Nanobody design against an HTH cro/C1-type domain-containing protein

A methionine on a helix, with prolines, a serine and a second methionine nearby, marks the site considered here on an HTH cro/C1-type domain-containing protein from Bacillota. All structures and outcomes below are computed predictions, and none has been tested experimentally.

Target sequence: MYIGDIIKAFREEHQLSQETFAAKAGLTVSEINTLEQNFQDGSSTPVPVAIRQIKGIAQAMEQPMPVIMSQIPSNQQVVVNVVAESDQPHAK

Starting nanobody (VHH): QVQLVESGGGLVQAGGSLRLSCAASESILSIDYMGWFRQAPGPEREFVATIKISGDTPYYRNSVKGRFTISRDNAKNTVYLQMNNMKPEDTAVYYCAAFLLPSAGGSGFRFYWGQGTQVTVSS

In silico complex, binder last:
Amino acid sequence: MYIGDIIKAFREEHQLSQETFAAKAGLTVSEINTLEQNFQDGSSTPVPVAIRQIKGIAQAMEQPMPVIMSQIPSNQQVVVNVVAESDQPHAK
Amino acid sequence: QVQLVESGGGLVQAGGSLRLSCAASESILSIDYMGWFRQAPGPEREFVATIKISGDTPYYRNSVKGRFTISRDNAKNTVYLQMNNMKPEDTAVYYCAAFLLPSAGGSGFRFYWGQGTQVTVSS
């Protein structure tokens, strides 16, 4: 399952909004929304996920990181930092 | 490069016990997490148990909690899985895994898998 599928399944099971889940994870709602899209902009390539995002998600789900990381398919990239190659906000 | 070698698999009757061992080629104190995963015919490779090496903190899949125990011996660079009250649904190839998180200057994470050991639980 992509990380977005994991997040969405947990939120639906526990009746949590993206806002409530983001707060539990110490992440922004924008980050959760981006991860839940699974794919970048018309691509079949999954969105990358940062280690700190996985730590926050694991905390929110009360699971250890290896459980989350083991469910992520090999083609979903796990990175140390979310590099801002998509840092082109509309105002750039 | 971390090499992992599993041992202790085999055939056991339902209700029986087995103990798996996983020896690492390097000190496990340099590894962030070690754990066990399993793969039965058809289903995906599933999590069984993990231990955070720095804190000696175990975590279990719900279906094995209370029956399986993960432990370690730092001097032997070895992690164990004690499997009690085994059930036919525990039948799988069991894989040892080591997870290394990147340092602040690194990229990606690294994980290593053993070659697997067959566990078969007969009724």
């Amino acid at each position: 399952m992509y990380i977005g599928d994991i997040i969405k399944a947990f939120r639906e099971e526990h009746q949590l909004s993206q806002e409530t889940f983001a707060a539990k994870a110490g992440l922004t709602v924008s980050e959760i929304n981006t991860l839940e899209q699974n794919f970048q902009d018309g691509s079949s390539t999954p969105v990358p996920v940062a280690i700190r995002q996985i730590k926050g998600i694991a905390q929110a789900m009360e699971q250890p990181m290896p459980v989350i990381m083991s469910q992520i398919p090999s083609n979903q990239q796990v990175v140390v930092n979310v590099v801002a190659e998509s840092d082109q906000p509309h105002a750039k | 490069q971390v090499q992992l070698v599993e041992s202790g698999g085999g055939l056991v009757q339902a209700g029986g016990s087995l103990r798996l061992s996983c020896a690492a080629s390097e000190s496990i104190l340099s590894i962030d997490y070690m754990g066990w995963f399993r793969q039965a015919p058809g289903p995906e490779r599933e999590f069984v148990a993990t231990i955070k090496i720095s804190g000696d903190t175990p975590y279990y899949r719900n279906s094995v909690k209370g029956r399986f125990t993960i432990s370690r011996d730092n001097a032997k660079n070895t992690v164990y899985l004690q499997m009690n009250n085994m059930k036919p649904e525990d039948t799988a190839v069991y894989y040892c895994a080591a997870f290394l998180l990147p340092s602040a200057g690194g990229s990606g994470f690294r994980f290593y898998w053993g070659q697997g050991t067959q566990v078969t639980v007969s009724s």

Each mutant is built on the running best, initially the starting design, which has no reliable pose on the target. Changes are always in the binder, whose variable loops are CDR1, CDR2 and CDR3.

The first mutant carries p.Ser107Asn in CDR3, where the serine's contacts are unknown. With this change, the binder is expected to bind about as tightly. Asn107 only grazes target Val78, probably too lightly to matter, and is not kept.

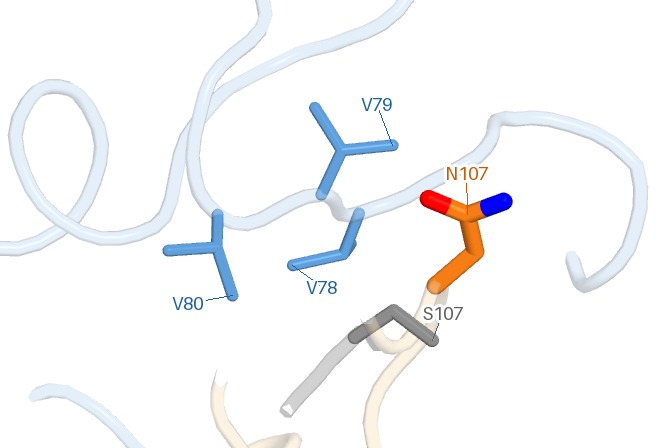
p.Ser107Asn, with the old side chain gray, the new one orange, and target Val78, Val79 and Val80 blue. In every panel, a dashed line is a polar contact in that particular model; the text counts only contacts that most of the models share.

In CDR1, p.Tyr33Ser removes an aromatic ring with no assignable partner. In the prediction, this mutant looks like a step backward. Its pose is also uncertain, so contacts cannot explain the loss.

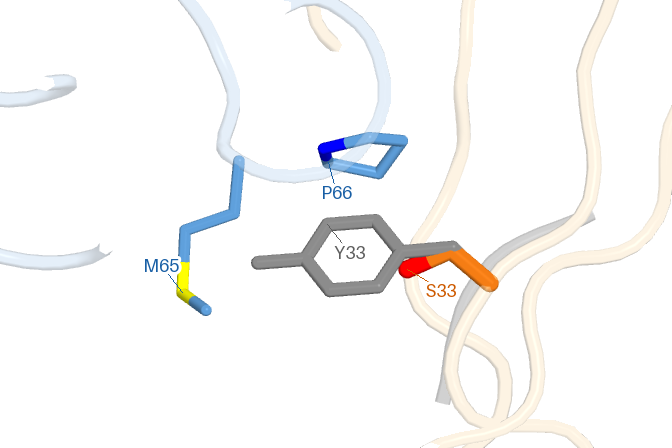
p.Tyr33Ser beside target Met65 and Pro66.

The pair p.Ser107Asp and p.Gly108Arg puts opposite charges at two CDR3 positions whose contacts are unknown. Swapped into the running best, they leave predicted binding about the same. Both brush target Val78 and Arg108 also skims target Ser74, neither of which offers a complementary charge. The starting design stays.

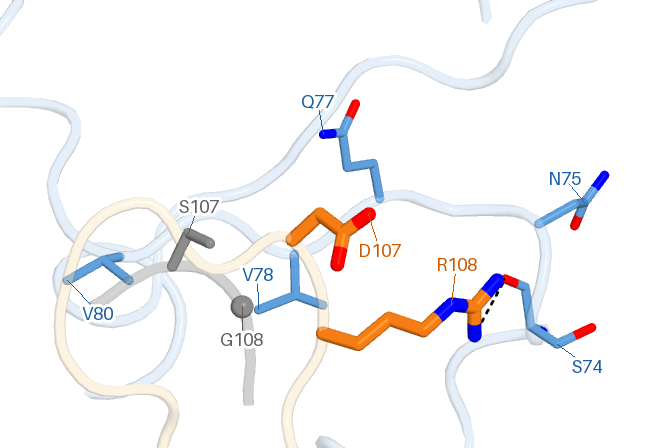
p.Ser107Asp and p.Gly108Arg near target Ser74, Val78 and Val80.

Next, p.Tyr33Lys comes with p.Gly106Ser in CDR3, again without known starting contacts. If both are made, the binder is predicted to bind worse. No dependable pose emerges, and neither change can be singled out.

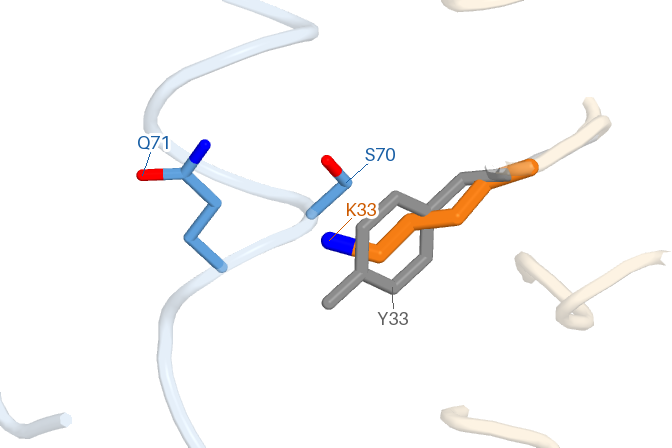
p.Tyr33Lys near target Ser70 and Gln71, with the old binder overlaid on the new pose.

The changes p.Tyr33Leu and p.Phe99Leu replace rings in CDR1 and CDR3 that have no settled partners. They leave the modelled hold on the target looser. The mutant's placement remains unresolved, as does the reason.

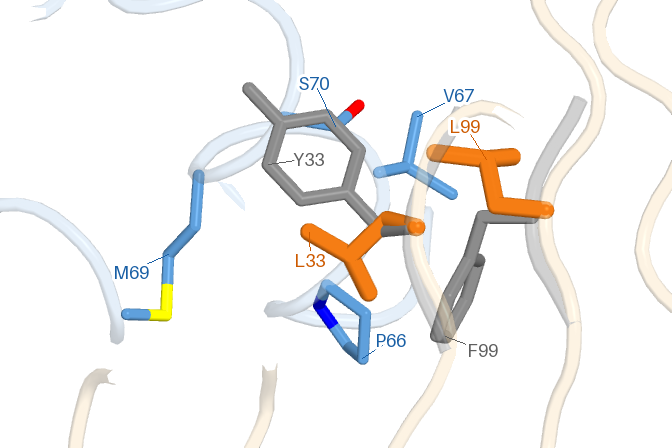
p.Tyr33Leu and p.Phe99Leu near target Pro66, Met69 and Ser70, with the old binder overlaid on the new pose.

Late in CDR3, p.Phe111Leu replaces another ring with undefined contacts. Its predicted effect on binding is favorable, and this mutant becomes the running best. The binder now has a defined pose, although Leu111 only grazes target Ser70. The smaller, still hydrophobic side chain may let its neighbors settle against the helix.

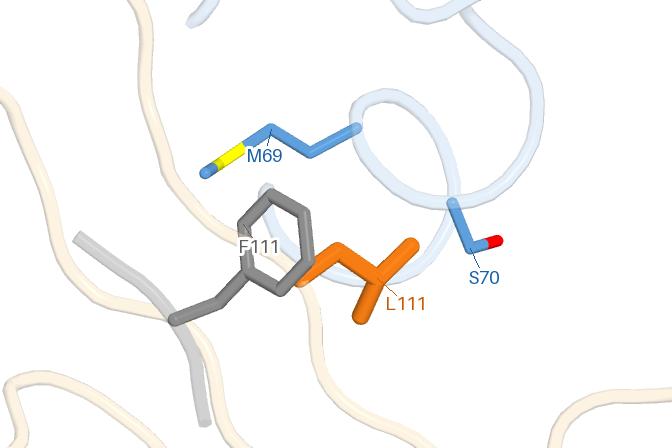
p.Phe111Leu beside target Met69 and Ser70.

In CDR3, p.Leu101Ile and p.Gly106Asp alter a leucine resting on target Met69 and a glycine skimming target Val79 and Val80. With both, the binder is expected to bind less tightly. The pose becomes uncertain. Isoleucine's branching near the backbone may fit poorly, or aspartate's charge may be unwelcome beside the valines.

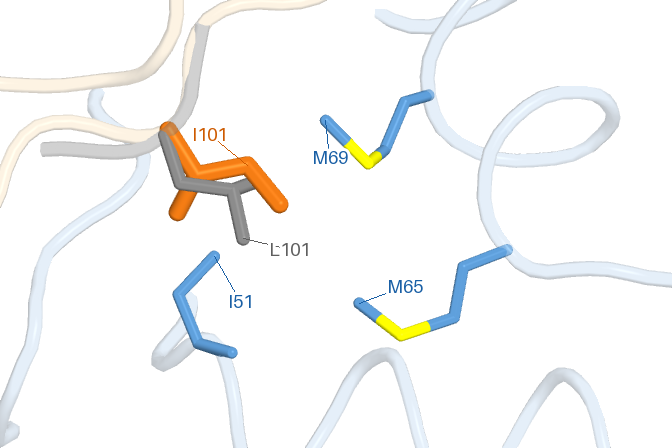
p.Leu101Ile overlaid on the earlier pose, near target Ile51, Met65 and Met69.

Also in CDR3, p.Leu100Lys and p.Phe109Gly replace a leucine with no consistent target partner and a ring lying against target Met69 and Val78. As modelled, this mutant looks like a large step backward. It has no reliable pose, perhaps because hydrophobic packing is lost, though the new charge could contribute.

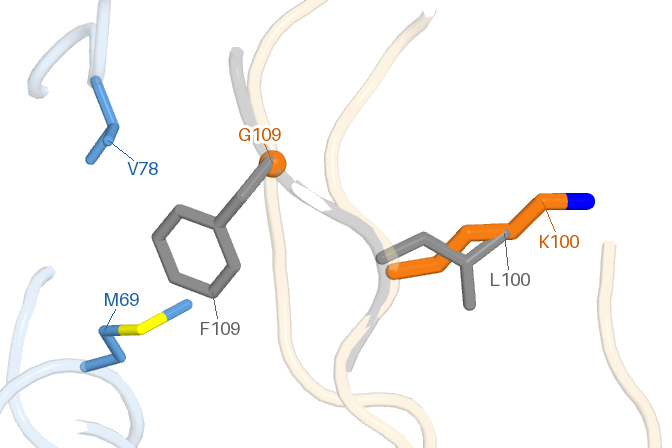
p.Leu100Lys and p.Phe109Gly overlaid on the earlier pose, near target Met69 and Val78.

Alone, p.Phe109Gly removes the same ring from target Met69 and Val78. Swapped into the running best, it severely impairs predicted binding. The pose again becomes uncertain, so the lysine is not needed for a large loss. In this background, the ring appears to anchor CDR3.

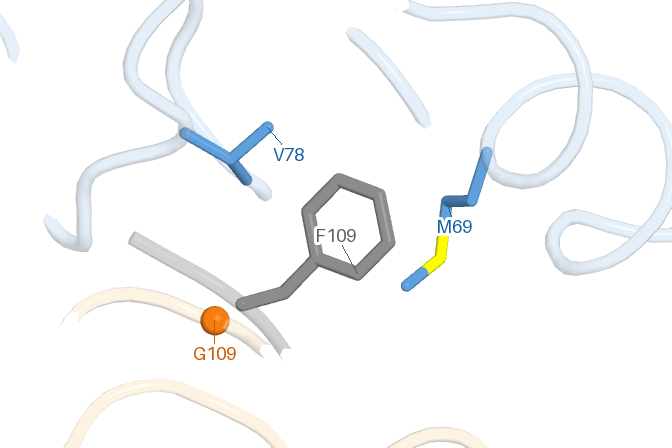
p.Phe109Gly overlaid on the earlier pose, near target Met69 and Val78.

The CDR3 changes p.Ala104Ile and p.Leu111Ser affect light contacts with target Val80 and Ser70, respectively. If both are made, the binder is predicted to bind far worse. It cannot be placed reliably. Isoleucine may crowd the loop, or serine may be too small and polar to replace leucine.

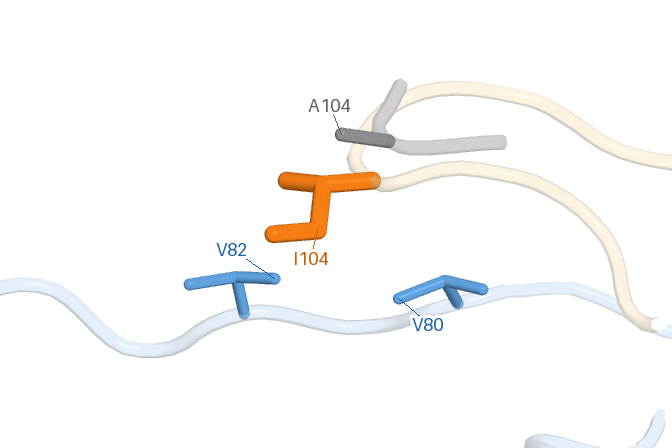
p.Ala104Ile beside target Val80 and Val82.

Together, p.Tyr33Thr and p.Phe99Ile replace two rings that meet target Pro66, with Phe99 also covering target Met69 and Ser70. They leave the computed hold much looser. No clear pose remains, possibly because these shorter, beta-branched side chains cannot cover the helix.

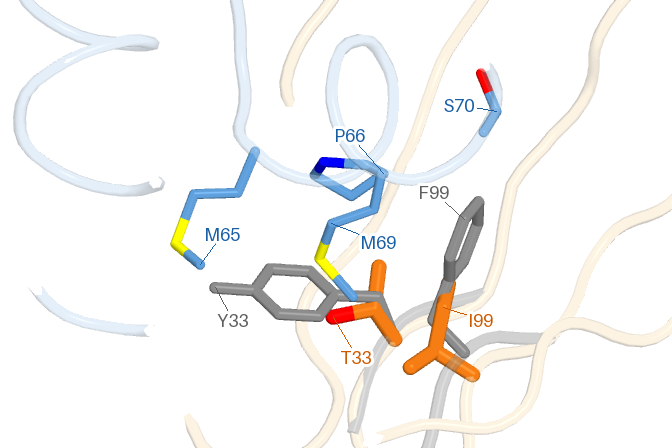
p.Tyr33Thr and p.Phe99Ile overlaid on the earlier pose, near target Pro66, Met69 and Ser70.

The next mutant joins p.Tyr59Met, at a CDR2 ring resting on target Pro64, with p.Phe99Ser, at the ring on target Pro66, Met69 and Ser70. The predicted effect is strongly unfavorable, and the pose is undefined. Aromatic faces pack well against prolines, so either loss could be responsible.

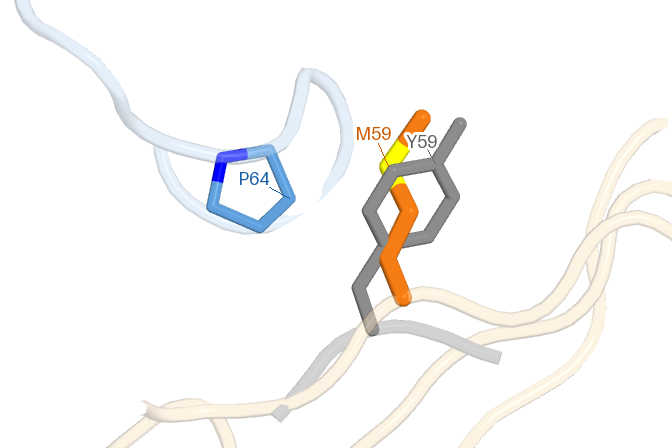
p.Tyr59Met beside target Pro64.

Combining p.Phe99Leu and p.Phe109Gly removes two rings that share target Met69, the first also meeting target Pro66 and Ser70, the second target Val78. With both changes, the binder is expected to bind more tightly, and it becomes the running best. Leu99 sits against target Met65, Pro66 and Met69, while Gly109 grazes target Ile51, Met69 and Val78. Binder Tyr33 gains target Met65, binder Thr50 moves from target Pro66 to Pro64, and binder Leu101 moves from target Met69 to Met65. A backbone hydrogen bond between binder Gly108 and target Val78 is lost.

Since p.Phe109Gly alone is strongly unfavorable, its effect evidently depends on position 99. Leucine there seems to allow a repacking that makes the ring at 109 dispensable.

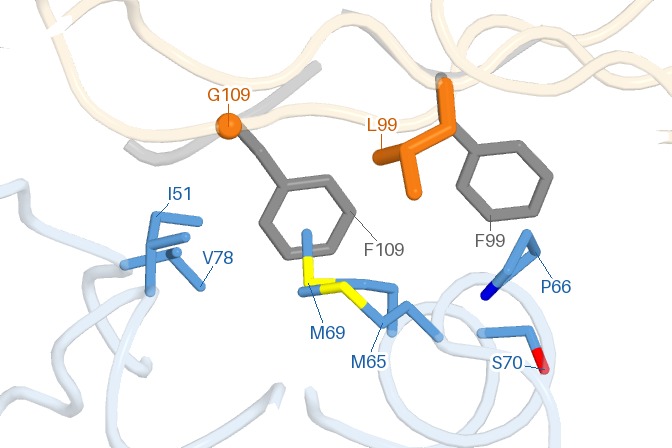
p.Phe99Leu and p.Phe109Gly among target Met65, Pro66, Met69 and Val78.

In CDR3, p.Leu99Phe and p.Arg110Tyr replace the leucine on target Met65, Pro66 and Met69 and an arginine that brushes Met69. This mutant looks like a step backward in predicted binding. Phe99 keeps target Pro66 and Met69 but misses Met65, and Tyr110 lies on target Met69 and Val78. The pose shifts and binder Leu111 loses target Met69, suggesting that the added rings displace useful packing.

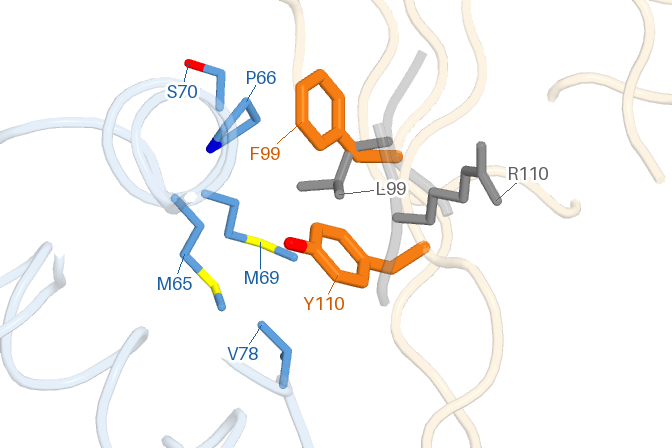
p.Leu99Phe and p.Arg110Tyr among target Met65, Pro66, Met69 and Val78.

The pair p.Tyr33Phe and p.Gly109Ser alters the ring on target Met65 and Pro66 and the glycine grazing target Ile51, Met69 and Val78. Swapped in, the changes make no clear difference to predicted binding and are not kept. Phe33 retains both partners and Ser109 rests on target Val78, so the tyrosine hydroxyl appears unnecessary.

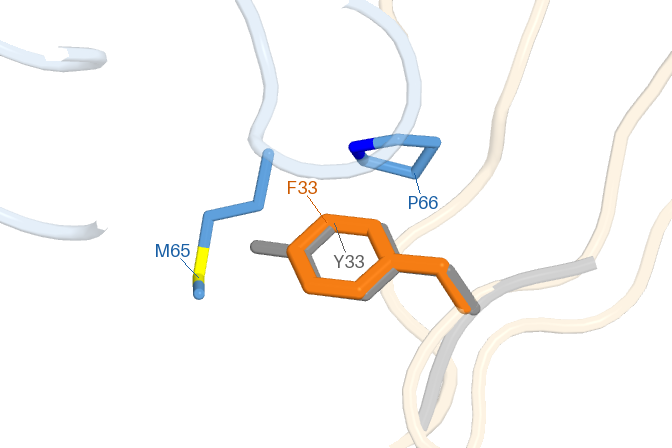
p.Tyr33Phe beside target Met65 and Pro66.

The change p.Leu111Tyr replaces a leucine that now lies against target Met69 and Ser70. If it is made, the binder is predicted to bind far worse. The pose is uncertain, as it was with phenylalanine here, which suggests too little room for a ring.

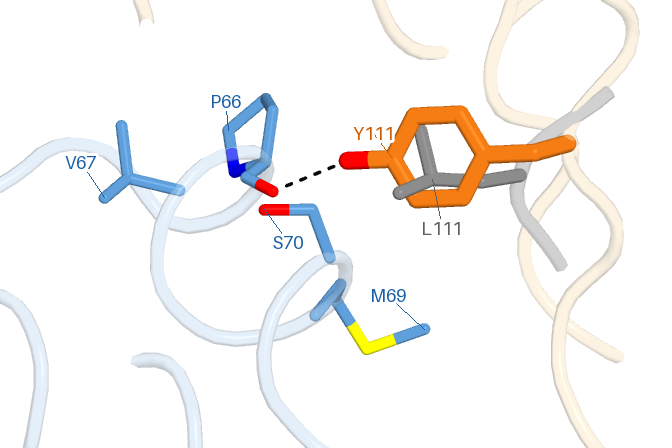
p.Leu111Tyr beside target Pro66, Val67, Met69 and Ser70.

Next, p.Leu99Tyr and p.Ser107Tyr replace the leucine on target Met65, Pro66 and Met69 and a serine skimming target Val80. They leave the modelled hold much looser, with no dependable pose. Tyr99 may force bulk and a hydroxyl into a hydrophobic patch, but Tyr107 could also be at fault.

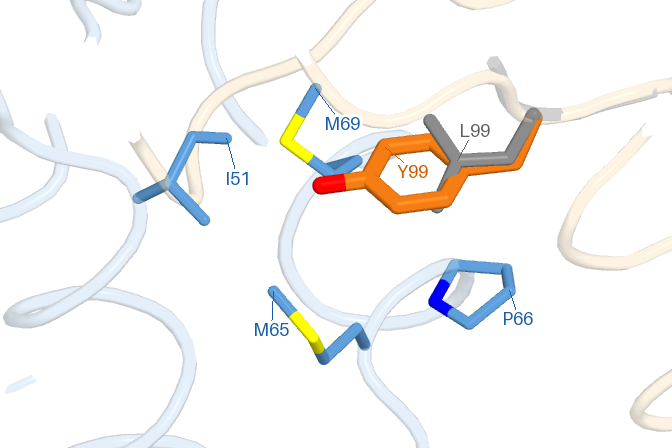
p.Leu99Tyr overlaid on the earlier pose, near target Ile51, Met65, Pro66 and Met69.

The change p.Gly109Leu adds a side chain where glycine lightly meets target Ile51, Met69 and Val78. Its predicted effect is essentially null, and glycine stays. Leu109 packs against all three, but binder Leu101 loses target Met65, so gain and loss may cancel.

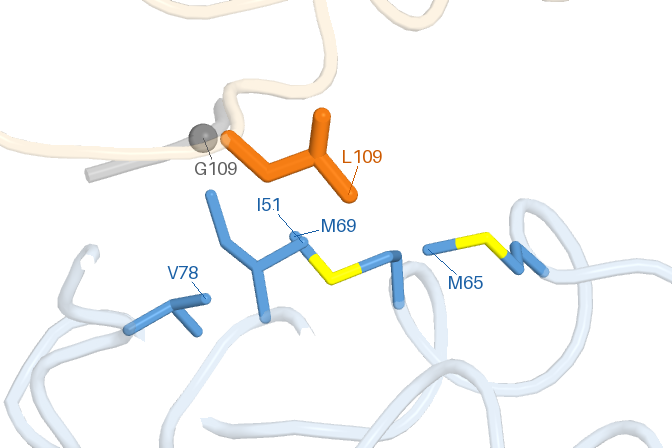
p.Gly109Leu among target Ile51, Met65, Met69 and Val78.

In CDR3, p.Pro102Met and p.Ser103Leu replace a proline resting on target Ile51 and Val80 and a serine brushing Val80. With both, the binder is expected to bind much more tightly, and it becomes the running best. Met102 lies against target Val80, while Leu103 has no lasting target contact. Backbone hydrogen bonds form between binder Gly106 and target Val80, and between binder Gly108 and target Val78. Removing proline's constraint may let the two backbones pair, although neither change is tested alone.

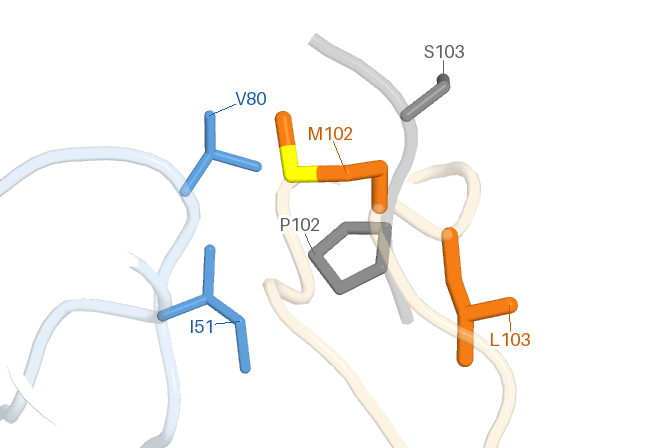
p.Pro102Met and p.Ser103Leu beside target Ile51 and Val80.

This mutant is the overall best, carrying p.Phe99Leu, p.Pro102Met, p.Ser103Leu, p.Phe109Gly and p.Phe111Leu. It is predicted to bind far better than the start, with a confidently modelled interface.

Final sequence: QVQLVESGGGLVQAGGSLRLSCAASESILSIDYMGWFRQAPGPEREFVATIKISGDTPYYRNSVKGRFTISRDNAKNTVYLQMNNMKPEDTAVYYCAALLLMLAGGSGGRLYWGQGTQVTVSS

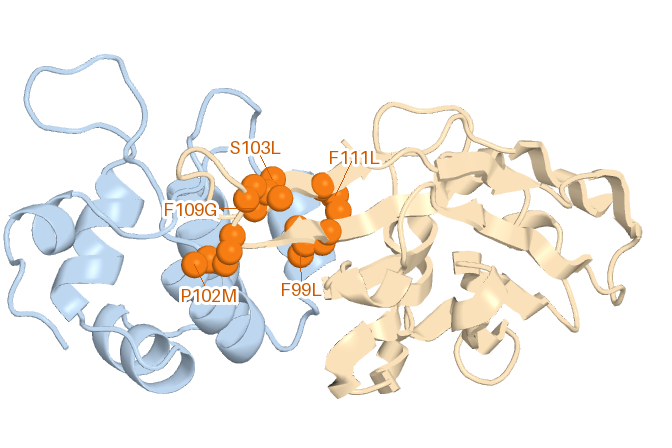
The final complex, with the target pale blue, the binder pale orange and side chains that differ from the start as orange spheres.

The predictions favor hydrophobic cover of the target's helical surface, with leucines at its center: binder Leu99 on target Met65, Pro66 and Met69, Leu101 on target Ile51 and Met65, and Leu111 on target Met69 and Ser70. Binder position 33 suits tyrosine or phenylalanine over target Met65 and Pro66. Around these, binder Thr50 and Tyr59 meet target Pro64, while the framework places Phe47 on target Pro64 and Val67, Phe37 on target Pro66 and Ser70, and Trp113 on target Ser70.

At the target's valine-rich loop, the predictions favor backbone pairing through binder Gly106 and Gly108, with Met102 alongside. Once Leu99 is present, binder position 109 tolerates glycine, serine or leucine. The models argue against a ring at 111 and against glycine at 109 while Phe99 remains. Less firmly, since most of these changes come in pairs, they disfavor non-aromatic residues at 33, serine at 111, and returning a ring to 99 after the interface has repacked.